The target is a bacterial protein containing a response regulatory domain. The site our nanobody binder addresses spans helical surfaces and a neighbouring loop.

Target sequence: MKLRSILLIDDNEADNFLHKLVIRDAGCTEQVVAVNGGQEALDYLRQAEEGLHSPPDLIFLDINMPGMDGWEFLEEYKKMQVARENQIVAVMLTTSPNPDDQEKAKQIPEISRYVNKPLSQLILEEIIREFFPGRC

Starting nanobody: QVQLQESGGGLVQAGGSLRLSCAASGSTFIFDIMGWYRQAPGKEREFVAAITIRGTTGYRDSVKGRFTISRDNAKNTVYLQMNSLKPEDTAVYYCAAFTLRYDDYKQYWGQGTQVTVSS

The two are predicted to dock like this:
């Protein structure tokens, strides 16, 4: 059974498109939704709380975004009903590994995994096998 | 050494059509994704269309229904059929190819081909 939806949170349109193709090619989800920043992501998730659409099963979150960055997004996200009432897997993406960021991510219970960009088919398949066994 | 060579650009009137081609040479492998980007004067490079090795396609909303991307894996070549062209489509079009292996991510870019759509 496929995932209901995957949410991409990234201000970089080219990265969002590339990741949409990787995800669609894997055939593991009914829907892929991309938003261009942390505030847009919060708005999208609030719509899910209001019943306007299903919450995502899996979030890919870019750390480095202008305005509200990935860390700031997580501070607001963890307060939301959708985050507390659903088993949403959140994976952080980064363009450059940073040991301090990795340690920080390990201490945040909402983050399931920290990986380098770009999201590859191999990495996506590993995440699905680990967190959504028997699906896809 | 991998090289991408675009062709098929030119001048066309609004409503017309062009077909872009991009051949990859110097590669012993087939790319995971091939696609097209464009850059108009004074603007940032933007995504146009891409296609995966399995044939999954994606398009920028403004070109959806007008442009069709395809690829020939045996020739390591990607094509962009551009129909119903508008002046807003005027740009330098760049071919792009990507490897998305777990430990071997690389991007390759062509030198670009000019597309000019007159009103």
């Amino acid at each position: 059974m496929k995932l209901r939806s995957i949410l991409l949170i990234d201000d970089n349109e080219a990265d969002n498109f590339l990741h949409k193709l990787v995800i669609r090619d894997a055939g593991c989800t009914e829907q892929v939704v991309a938003v261009n920043g942390g505030q847009e992501a919060l708005d999208y998730l609030r719509q899910a709380e209001e019943g306007l659409h299903s919450p995502p099963d899996l979030i890919f979150l870019d750390i480095n975004m202008p305005g509200m960055d990935g860390w700031e997004f997580l501070e607001e996200y963890k307060k939301m009903q959708v985050a507390r009432e659903n088993q949403i897997v959140a994976v952080m993406l980064t363009t450059s590994p940073n040991p301090d960021d990795q340690e920080k991510a390990k201490q945040i219970p909402e983050i399931s995994r920290y990986v380098n960009k770009p999201l590859s088919q191999l990495i996506l398949e590993e995440i699905i096998r680990e967190f959504f066994p028997g699906r896809c | 050494q991998v090289q991408l060579q675009e062709s098929g650009g030119g001048l066309v009137q609004a409503g017309g059509s062009l077909r872009l081609s991009c051949a990859a040479s110097g590669s012993t492998f087939i790319f995971d994704i091939m696609g097209w980007y464009r850059q108009a004067p004074g603007k940032e490079r933007e995504f146009v269309a891409a296609i995966t090795i399995r044939g999954t396609t994606g398009y920028r909303d403004s070109v959806k229904g007008r442009f069709t991307i395809s690829r020939d894996n045996a020739k390591n070549t990607v094509y962009l059929q551009m129909n119903s062209l508008k002046p807003e489509d005027t740009a330098v079009y760049y071919c792009a190819a990507f490897t998305l292996r777990y430990d071997d991510y690389k991007q390759y870019w062509g030198q670009g081909t000019q597309v000019t759509v007159s009103s």

On the target, one helical stretch offers Glu13, Ala14, Phe17, Leu18, Leu21, Val22, Arg24 and Asp25. The loop runs from Lys117 to Ser120, leading into helical Gln121, Leu122 and Ile123. Numbering is sequential along each chain, without an antibody scheme.

Every structure here, and every effect on binding, is a computed judgment rather than a measurement. Each step makes replacements in the baseline, the best binder so far.

## Step 1: Positions 52 and 100

In the binder, CDR2's Thr52 lies against target Leu21 and hydrogen-bonds to Asp25, while CDR3's Leu100 rests on target Pro118. True or false: Thr52→Arg with Leu100→Lys would favor binding.

Prediction: False; it would strongly disfavor binding.

No reliable pose emerges. Long, charged side chains may fit poorly against leucine and proline, though either replacement could be responsible.

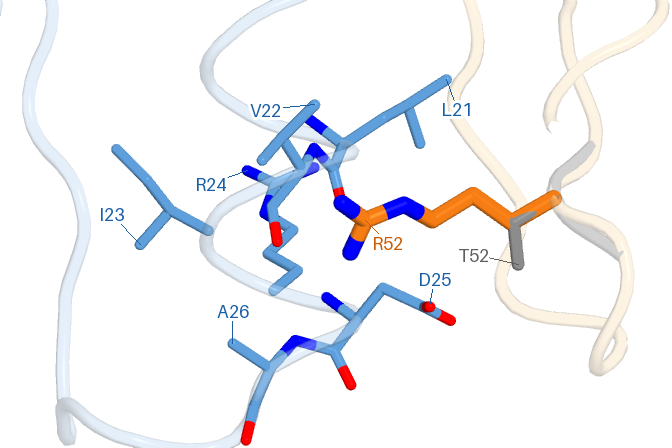
Thr52→Arg laid onto the baseline's pose near target Leu21 and Asp25, with the old side chain gray, the new orange and the target's residues blue. In every panel, a dashed line is a polar contact in that particular model; the text counts only contacts that most of the models share.

## Step 2: Positions 101 and 105

In CDR3, Arg101 grazes target Ser120, and Tyr105 leans on target Pro118. Could you tell me whether Arg101→Gly with Tyr105→Asn is likely to hurt the interaction?

Prediction: No, it should help, and both replacements enter the baseline.

The Gly101 backbone hydrogen-bonds to Ser120, while Asn105 sits against Pro118 and bonds to its backbone. Binder Phe47 also gains contact with target Ala14, and binder Thr56 with target Leu21. Smaller residues plausibly let CDR3 settle closer to the loop, although their separate shares are unknown.

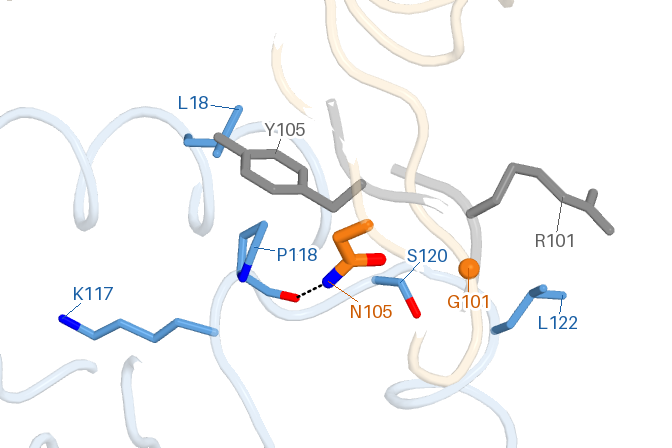
Tyr105→Asn and Arg101→Gly beside target Pro118 and Ser120.

## Step 3: Positions 56 and 102

CDR2's Thr56 touches target Leu21 and Arg24 and hydrogen-bonds to Asp25. CDR3's Tyr102 covers target Leu122 and Ile123. Would Thr56→Ser with Tyr102→Leu make binding weaker or stronger?

Prediction: Much weaker, most likely.

The binder cannot be placed with confidence. Losing threonine's methyl group may cost packing, but this pair cannot tell us which replacement matters.

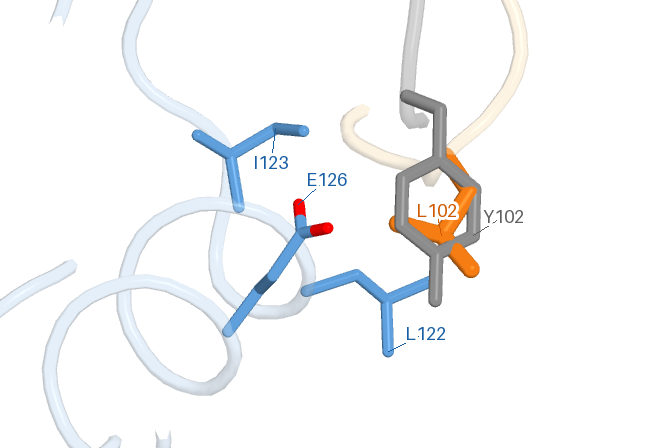
Tyr102→Leu near target Leu122 and Ile123.

## Step 4: Positions 33 and 56

CDR1's Ile33 nestles against target Leu18 and Leu21, and binder Thr56 meets target Leu21, Arg24 and Asp25. True or false: Ile33→Pro with Thr56→Ser would improve on the baseline.

Prediction: False; binding would suffer greatly.

Pro33 only brushes Leu18, and Ser56 scarcely reaches Leu21 and Asp25. In CDR3, Leu100 gains contact with target Leu18 and a backbone hydrogen bond to Gln121, and Asp103 meets target Leu122. However, binder Gly101 and Asn105 lose their bonds to the loop, and Tyr102 leaves target Ile123. A looser hold on the helix may shift the whole binder.

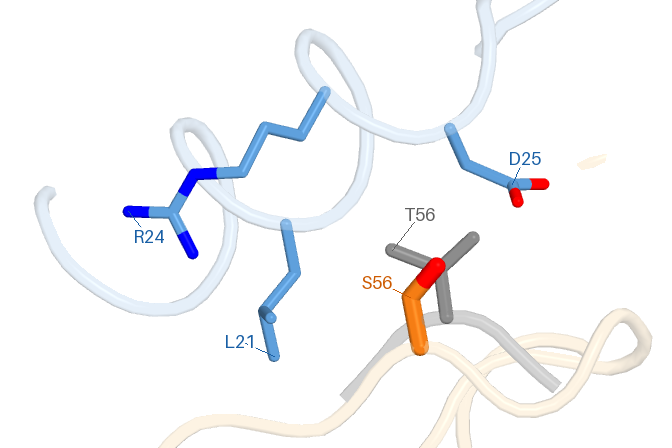
Thr56→Ser with target Leu21, Arg24 and Asp25.

## Step 5: Positions 101 and 105

Binder Gly101 and Asn105 hydrogen-bond to target Ser120 and Pro118, respectively. Is Gly101→Ser with Asn105→Tyr likely to hurt the interaction?

Prediction: Yes, it likely hurts badly.

No convincing complex forms in the model. Tyrosine lacks the amide that bonds to Pro118, and even serine may crowd a closely approaching backbone, so both could disturb the fit.

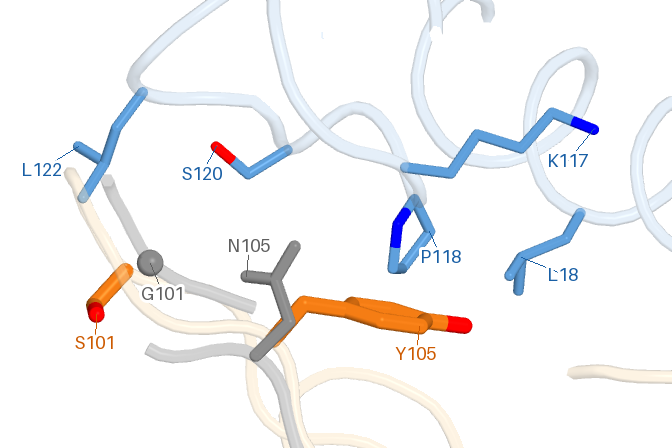
Asn105→Tyr and Gly101→Ser laid onto the baseline's pose near target Pro118 and Ser120.

## Step 6: Positions 54 and 101

CDR2's Arg54 lies against target Asp25, and binder Gly101 bonds to target Ser120. Would the Arg54→Gly, Gly101→Arg variant bind more weakly or more strongly?

Prediction: Far more weakly, most likely.

Its position on the target is uncertain. Restoring arginine at 101 may undo the close approach to the loop, while glycine at 54 offers Asp25 no side chain.

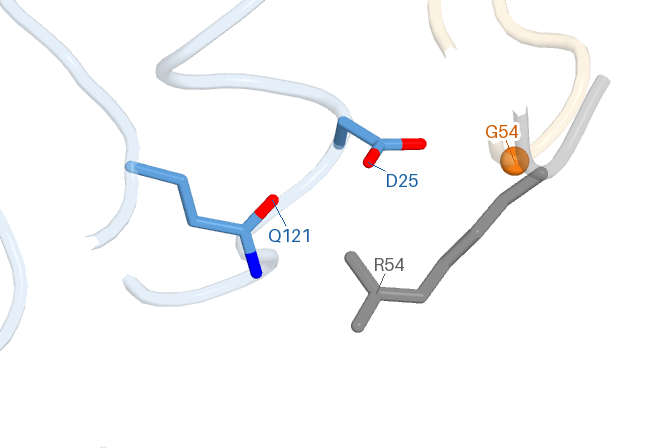
Arg54→Gly near target Asp25 and Gln121.

## Step 7: Positions 52 and 56

Binder Thr52 and Thr56 each touch target Leu21 and hydrogen-bond to Asp25, and Thr56 also meets target Arg24. True or false: Thr52→Ser with Thr56→Ser would favor binding.

Prediction: False; it would disfavor binding.

Both serines keep the bond to Asp25 but lose the packing. Binder Tyr37 gains contact with target Ala14, and binder Asn105 bonds to the backbone of target Lys117, without making up the difference. Threonine's methyl group apparently matters alongside its hydroxyl, at one position or both.

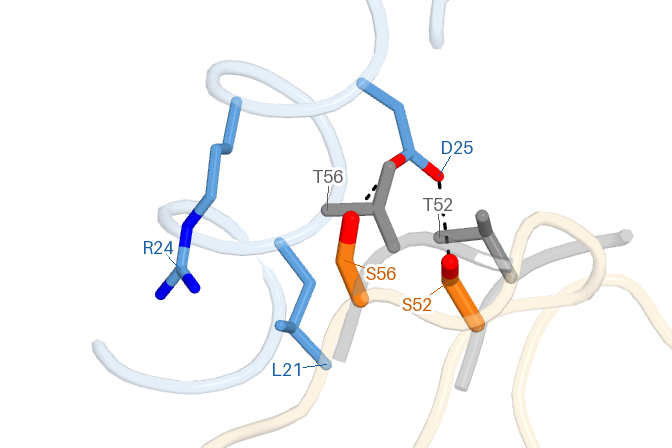
Thr56→Ser and Thr52→Ser beside target Leu21, Arg24 and Asp25.

## Step 8: Positions 52 and 101

Binder Thr52 engages target Leu21 and Asp25, while Gly101 offers its backbone to target Ser120. Could you say whether Thr52→Asn with Gly101→Thr would hurt?

Prediction: Yes, probably severely.

There is no trustworthy pose to inspect. Asparagine may suit Leu21 poorly, and branched threonine may restrict the backbone at 101.

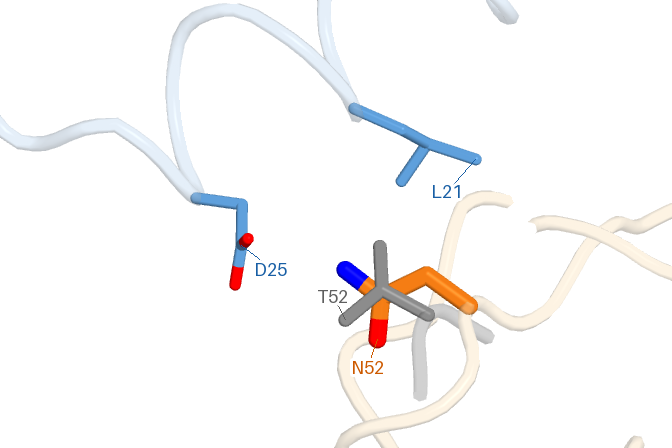
Thr52→Asn with target Leu21 and Asp25.

## Step 9: Positions 54 and 100

Binder Arg54 contacts target Asp25, and binder Leu100 rests on target Pro118 and Ser120. Would Arg54→Glu with Leu100→Phe weaken binding or strengthen it?

Prediction: Weaken it greatly, most likely.

The model finds no dependable arrangement. Glutamate could repel Asp25, and a rigid aromatic ring could fit the loop poorly.

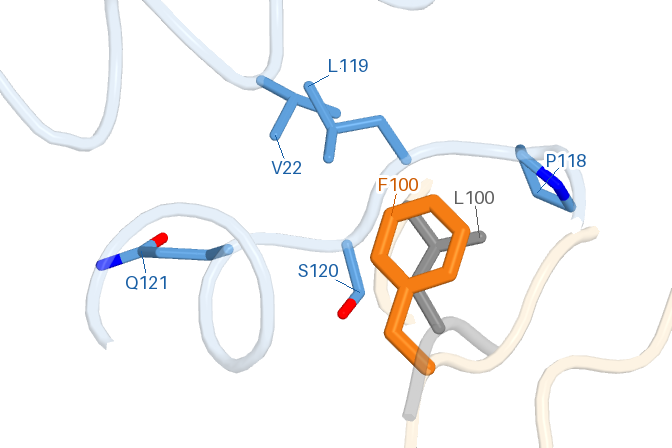
Leu100→Phe near target Val22, Pro118 and Ser120.

## Step 10: Positions 50 and 102

CDR2's Ala50 just reaches target Leu21, and binder Tyr102 lies over target Leu122 and Ile123. True or false: Ala50→Val with Tyr102→Ile would favor binding.

Prediction: False; it would be a large setback.

The binding pose is unresolved. Both new side chains branch next to the backbone, which might be awkward here, but there are no contacts to confirm that.

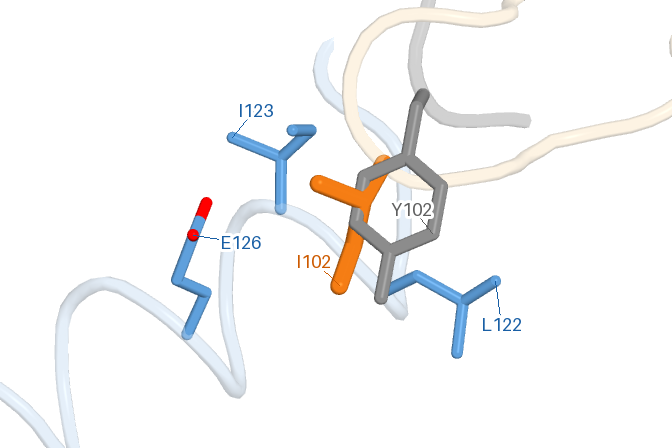
Tyr102→Ile beside target Leu122 and Ile123.

## Step 11: Positions 59 and 103

CDR2's Tyr59 skims target Phe17, and CDR3's Asp103 has no consistent partner on the target. Is Tyr59→Val with Asp103→Ala likely to hurt?

Prediction: Yes, it likely does.

Val59 still skims Phe17, and Ala103 likewise finds no partner. The contacts do not explain the loss.

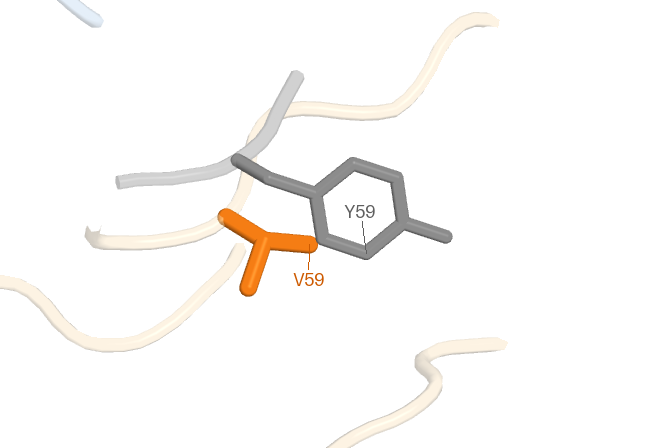
Tyr59→Val, with no target residue close enough to draw.

## Step 12: Positions 99 and 102

CDR3's Thr99 makes no lasting target contact, while Tyr102 covers target Leu122 and Ile123. Would Thr99→Lys with Tyr102→Leu make binding weaker or stronger?

Prediction: Stronger, most likely, and both replacements join the baseline.

Leu102 keeps the same hydrophobic partners, so that patch does not require an aromatic ring. Lys99 has no steady target contact, leaving the gain unexplained. Leu102 also appears in step 3, which suggests that the accompanying replacement matters considerably.

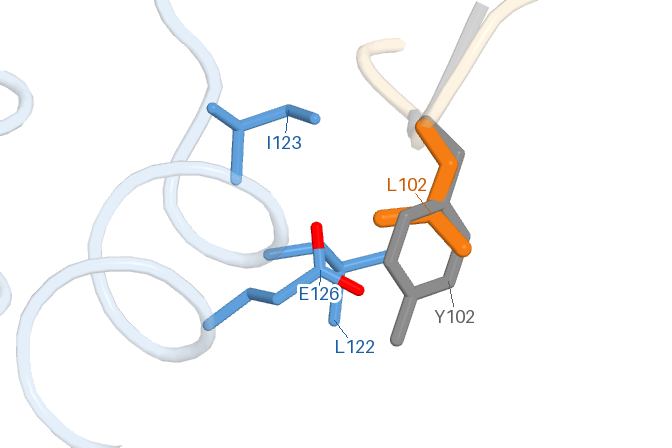
Tyr102→Leu with target Leu122, Ile123 and Glu126.

## Step 13: Positions 33 and 54

Binder Ile33 meets target Leu18 and Leu21. In this baseline, Arg54 touches target Asp25 and hydrogen-bonds to its backbone. True or false: Ile33→Leu with Arg54→Ser would favor binding.

Prediction: False; it would disfavor binding.

Leu33 retains both leucine partners. Ser54 hydrogen-bonds to Asp25 but lacks arginine's packing and backbone bond. Shorter reach may be the cost, though the altered shape at 33 could contribute.

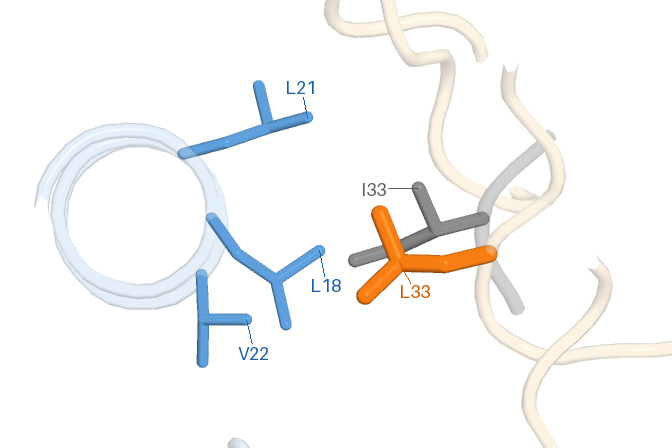
Ile33→Leu near target Leu18, Leu21 and Val22.

## Step 14: Positions 57 and 105

CDR2's Thr57 lightly brushes target Leu21, and binder Asn105 rests on target Pro118, bonding to its backbone. Could you tell me whether Thr57→Arg with Asn105→Val would hurt?

Prediction: Yes, probably a great deal.

Arg57 gains a backbone hydrogen bond to target Arg24. Val105 still touches Pro118, but its side chain cannot hydrogen-bond. The bonds from binder Arg54 to target Asp25 and from binder Gly101 to target Ser120 also disappear. Asparagine's amide may therefore help position the binder, although this pair does not isolate it.

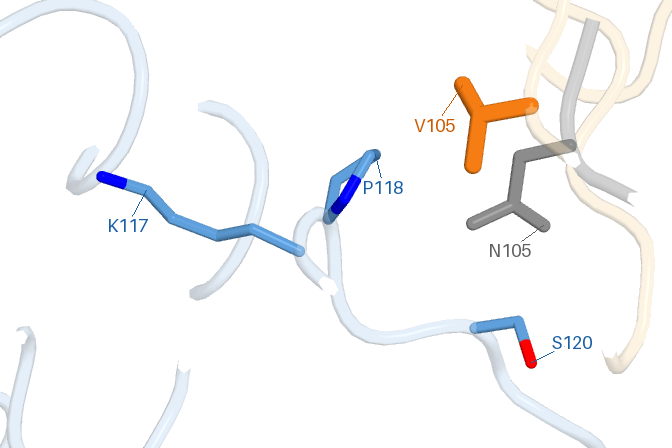
Asn105→Val beside target Lys117, Pro118 and Ser120.

## Step 15: Positions 56 and 59

Binder Thr56 touches target Leu21 and bonds to Asp25, while binder Tyr59 grazes target Phe17. Would Thr56→Tyr with Tyr59→Ser leave binding weaker or stronger?

Prediction: Weaker, most likely.

Tyr56 lies against target Arg24 and Asp25, without the hydrogen bond or the Leu21 contact. Binder Ile33 also loses Leu21, and Ser59 still only grazes Phe17. Tyrosine probably holds its hydroxyl too far out to stand in for threonine.

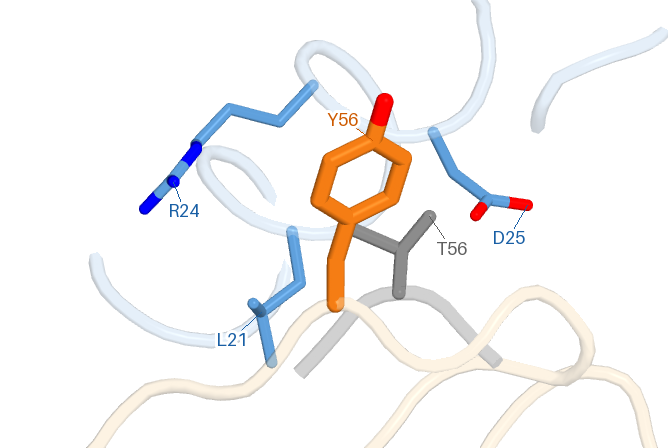
Thr56→Tyr near target Leu21, Arg24 and Asp25.

## Step 16: Positions 54 and 100

Binder Arg54 bonds to the backbone of target Asp25, and binder Leu100 now rests on target Ser120. True or false: Arg54→Leu with Leu100→Ile would favor binding.

Prediction: False; it would sharply disfavor binding.

No pose is credible. Leucine's side chain cannot supply arginine's hydrogen bond, and isoleucine's branching might disturb CDR3 beside Gly101.

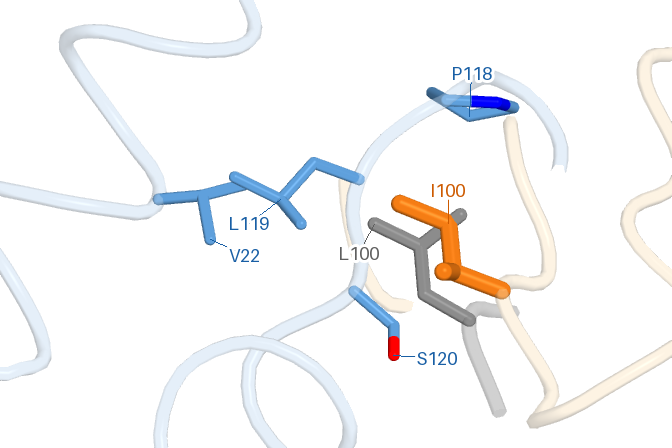
Leu100→Ile with target Pro118, Leu119 and Ser120.

## Step 17: Positions 50 and 54

Binder Ala50 hardly reaches target Leu21, while binder Arg54 engages target Asp25. Is Ala50→Ile with Arg54→Asn likely to hurt the interaction?

Prediction: Yes, it likely hurts badly.

Ile50 contacts target Phe17, Leu18 and Leu21, and Asn54 touches and hydrogen-bonds to Asp25. Yet binder Ile33, Thr52 and Thr56 all lose Leu21. The larger residue at 50 may act as a wedge, gaining contacts at its neighbours' expense.

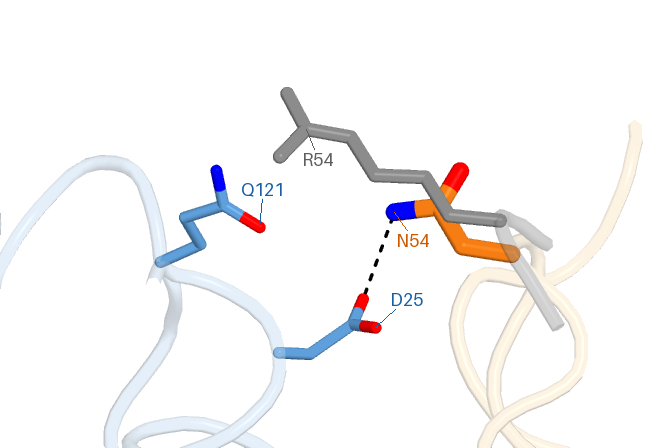
Arg54→Asn near target Asp25 and Gln121.

## What this target wants

The best design carries Arg101→Gly and Tyr105→Asn from step 2, plus Thr99→Lys and Tyr102→Leu from step 12. Its predicted binding is far better than the starting nanobody's, with moderate confidence in the modelled interface.

Final nanobody: QVQLQESGGGLVQAGGSLRLSCAASGSTFIFDIMGWYRQAPGKEREFVAAITIRGTTGYRDSVKGRFTISRDNAKNTVYLQMNSLKPEDTAVYYCAAFKLGLDDNKQYWGQGTQVTVSS

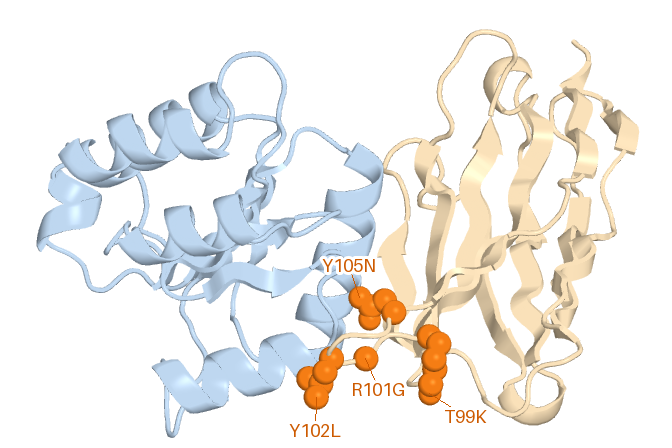
The whole final complex, with the target pale blue, the binder pale orange and the side chains that differ from the start as orange spheres.

Along the target's helix, the predictions favor hydrophobic cover: binder Ile33 on Leu18 and Leu21, Phe47 on Ala14 and Phe17, and Phe98 on Leu18. Framework Arg60 adds a salt bridge to target Glu13, though positions 47, 60 and 98 go untested. Around target Asp25, they favor threonines at 52 and 56, which combine hydrogen bonding with packing against Leu21, and a long arginine at 54.

At the target's loop, they favor binder Leu100 against Ser120, glycine at 101 for a backbone bond to that serine, and an amide at 105 for the Pro118 backbone. Leucine at 102, accompanied by Lys99, suits target Leu122 and Ile123.

The predictions discourage extra bulk at 50 or 101, proline at 33, trimming or enlarging the threonines at 52 and 56, and giving up Arg54 or Asn105. Because every step pairs its replacements, each preference for a single position remains an inference.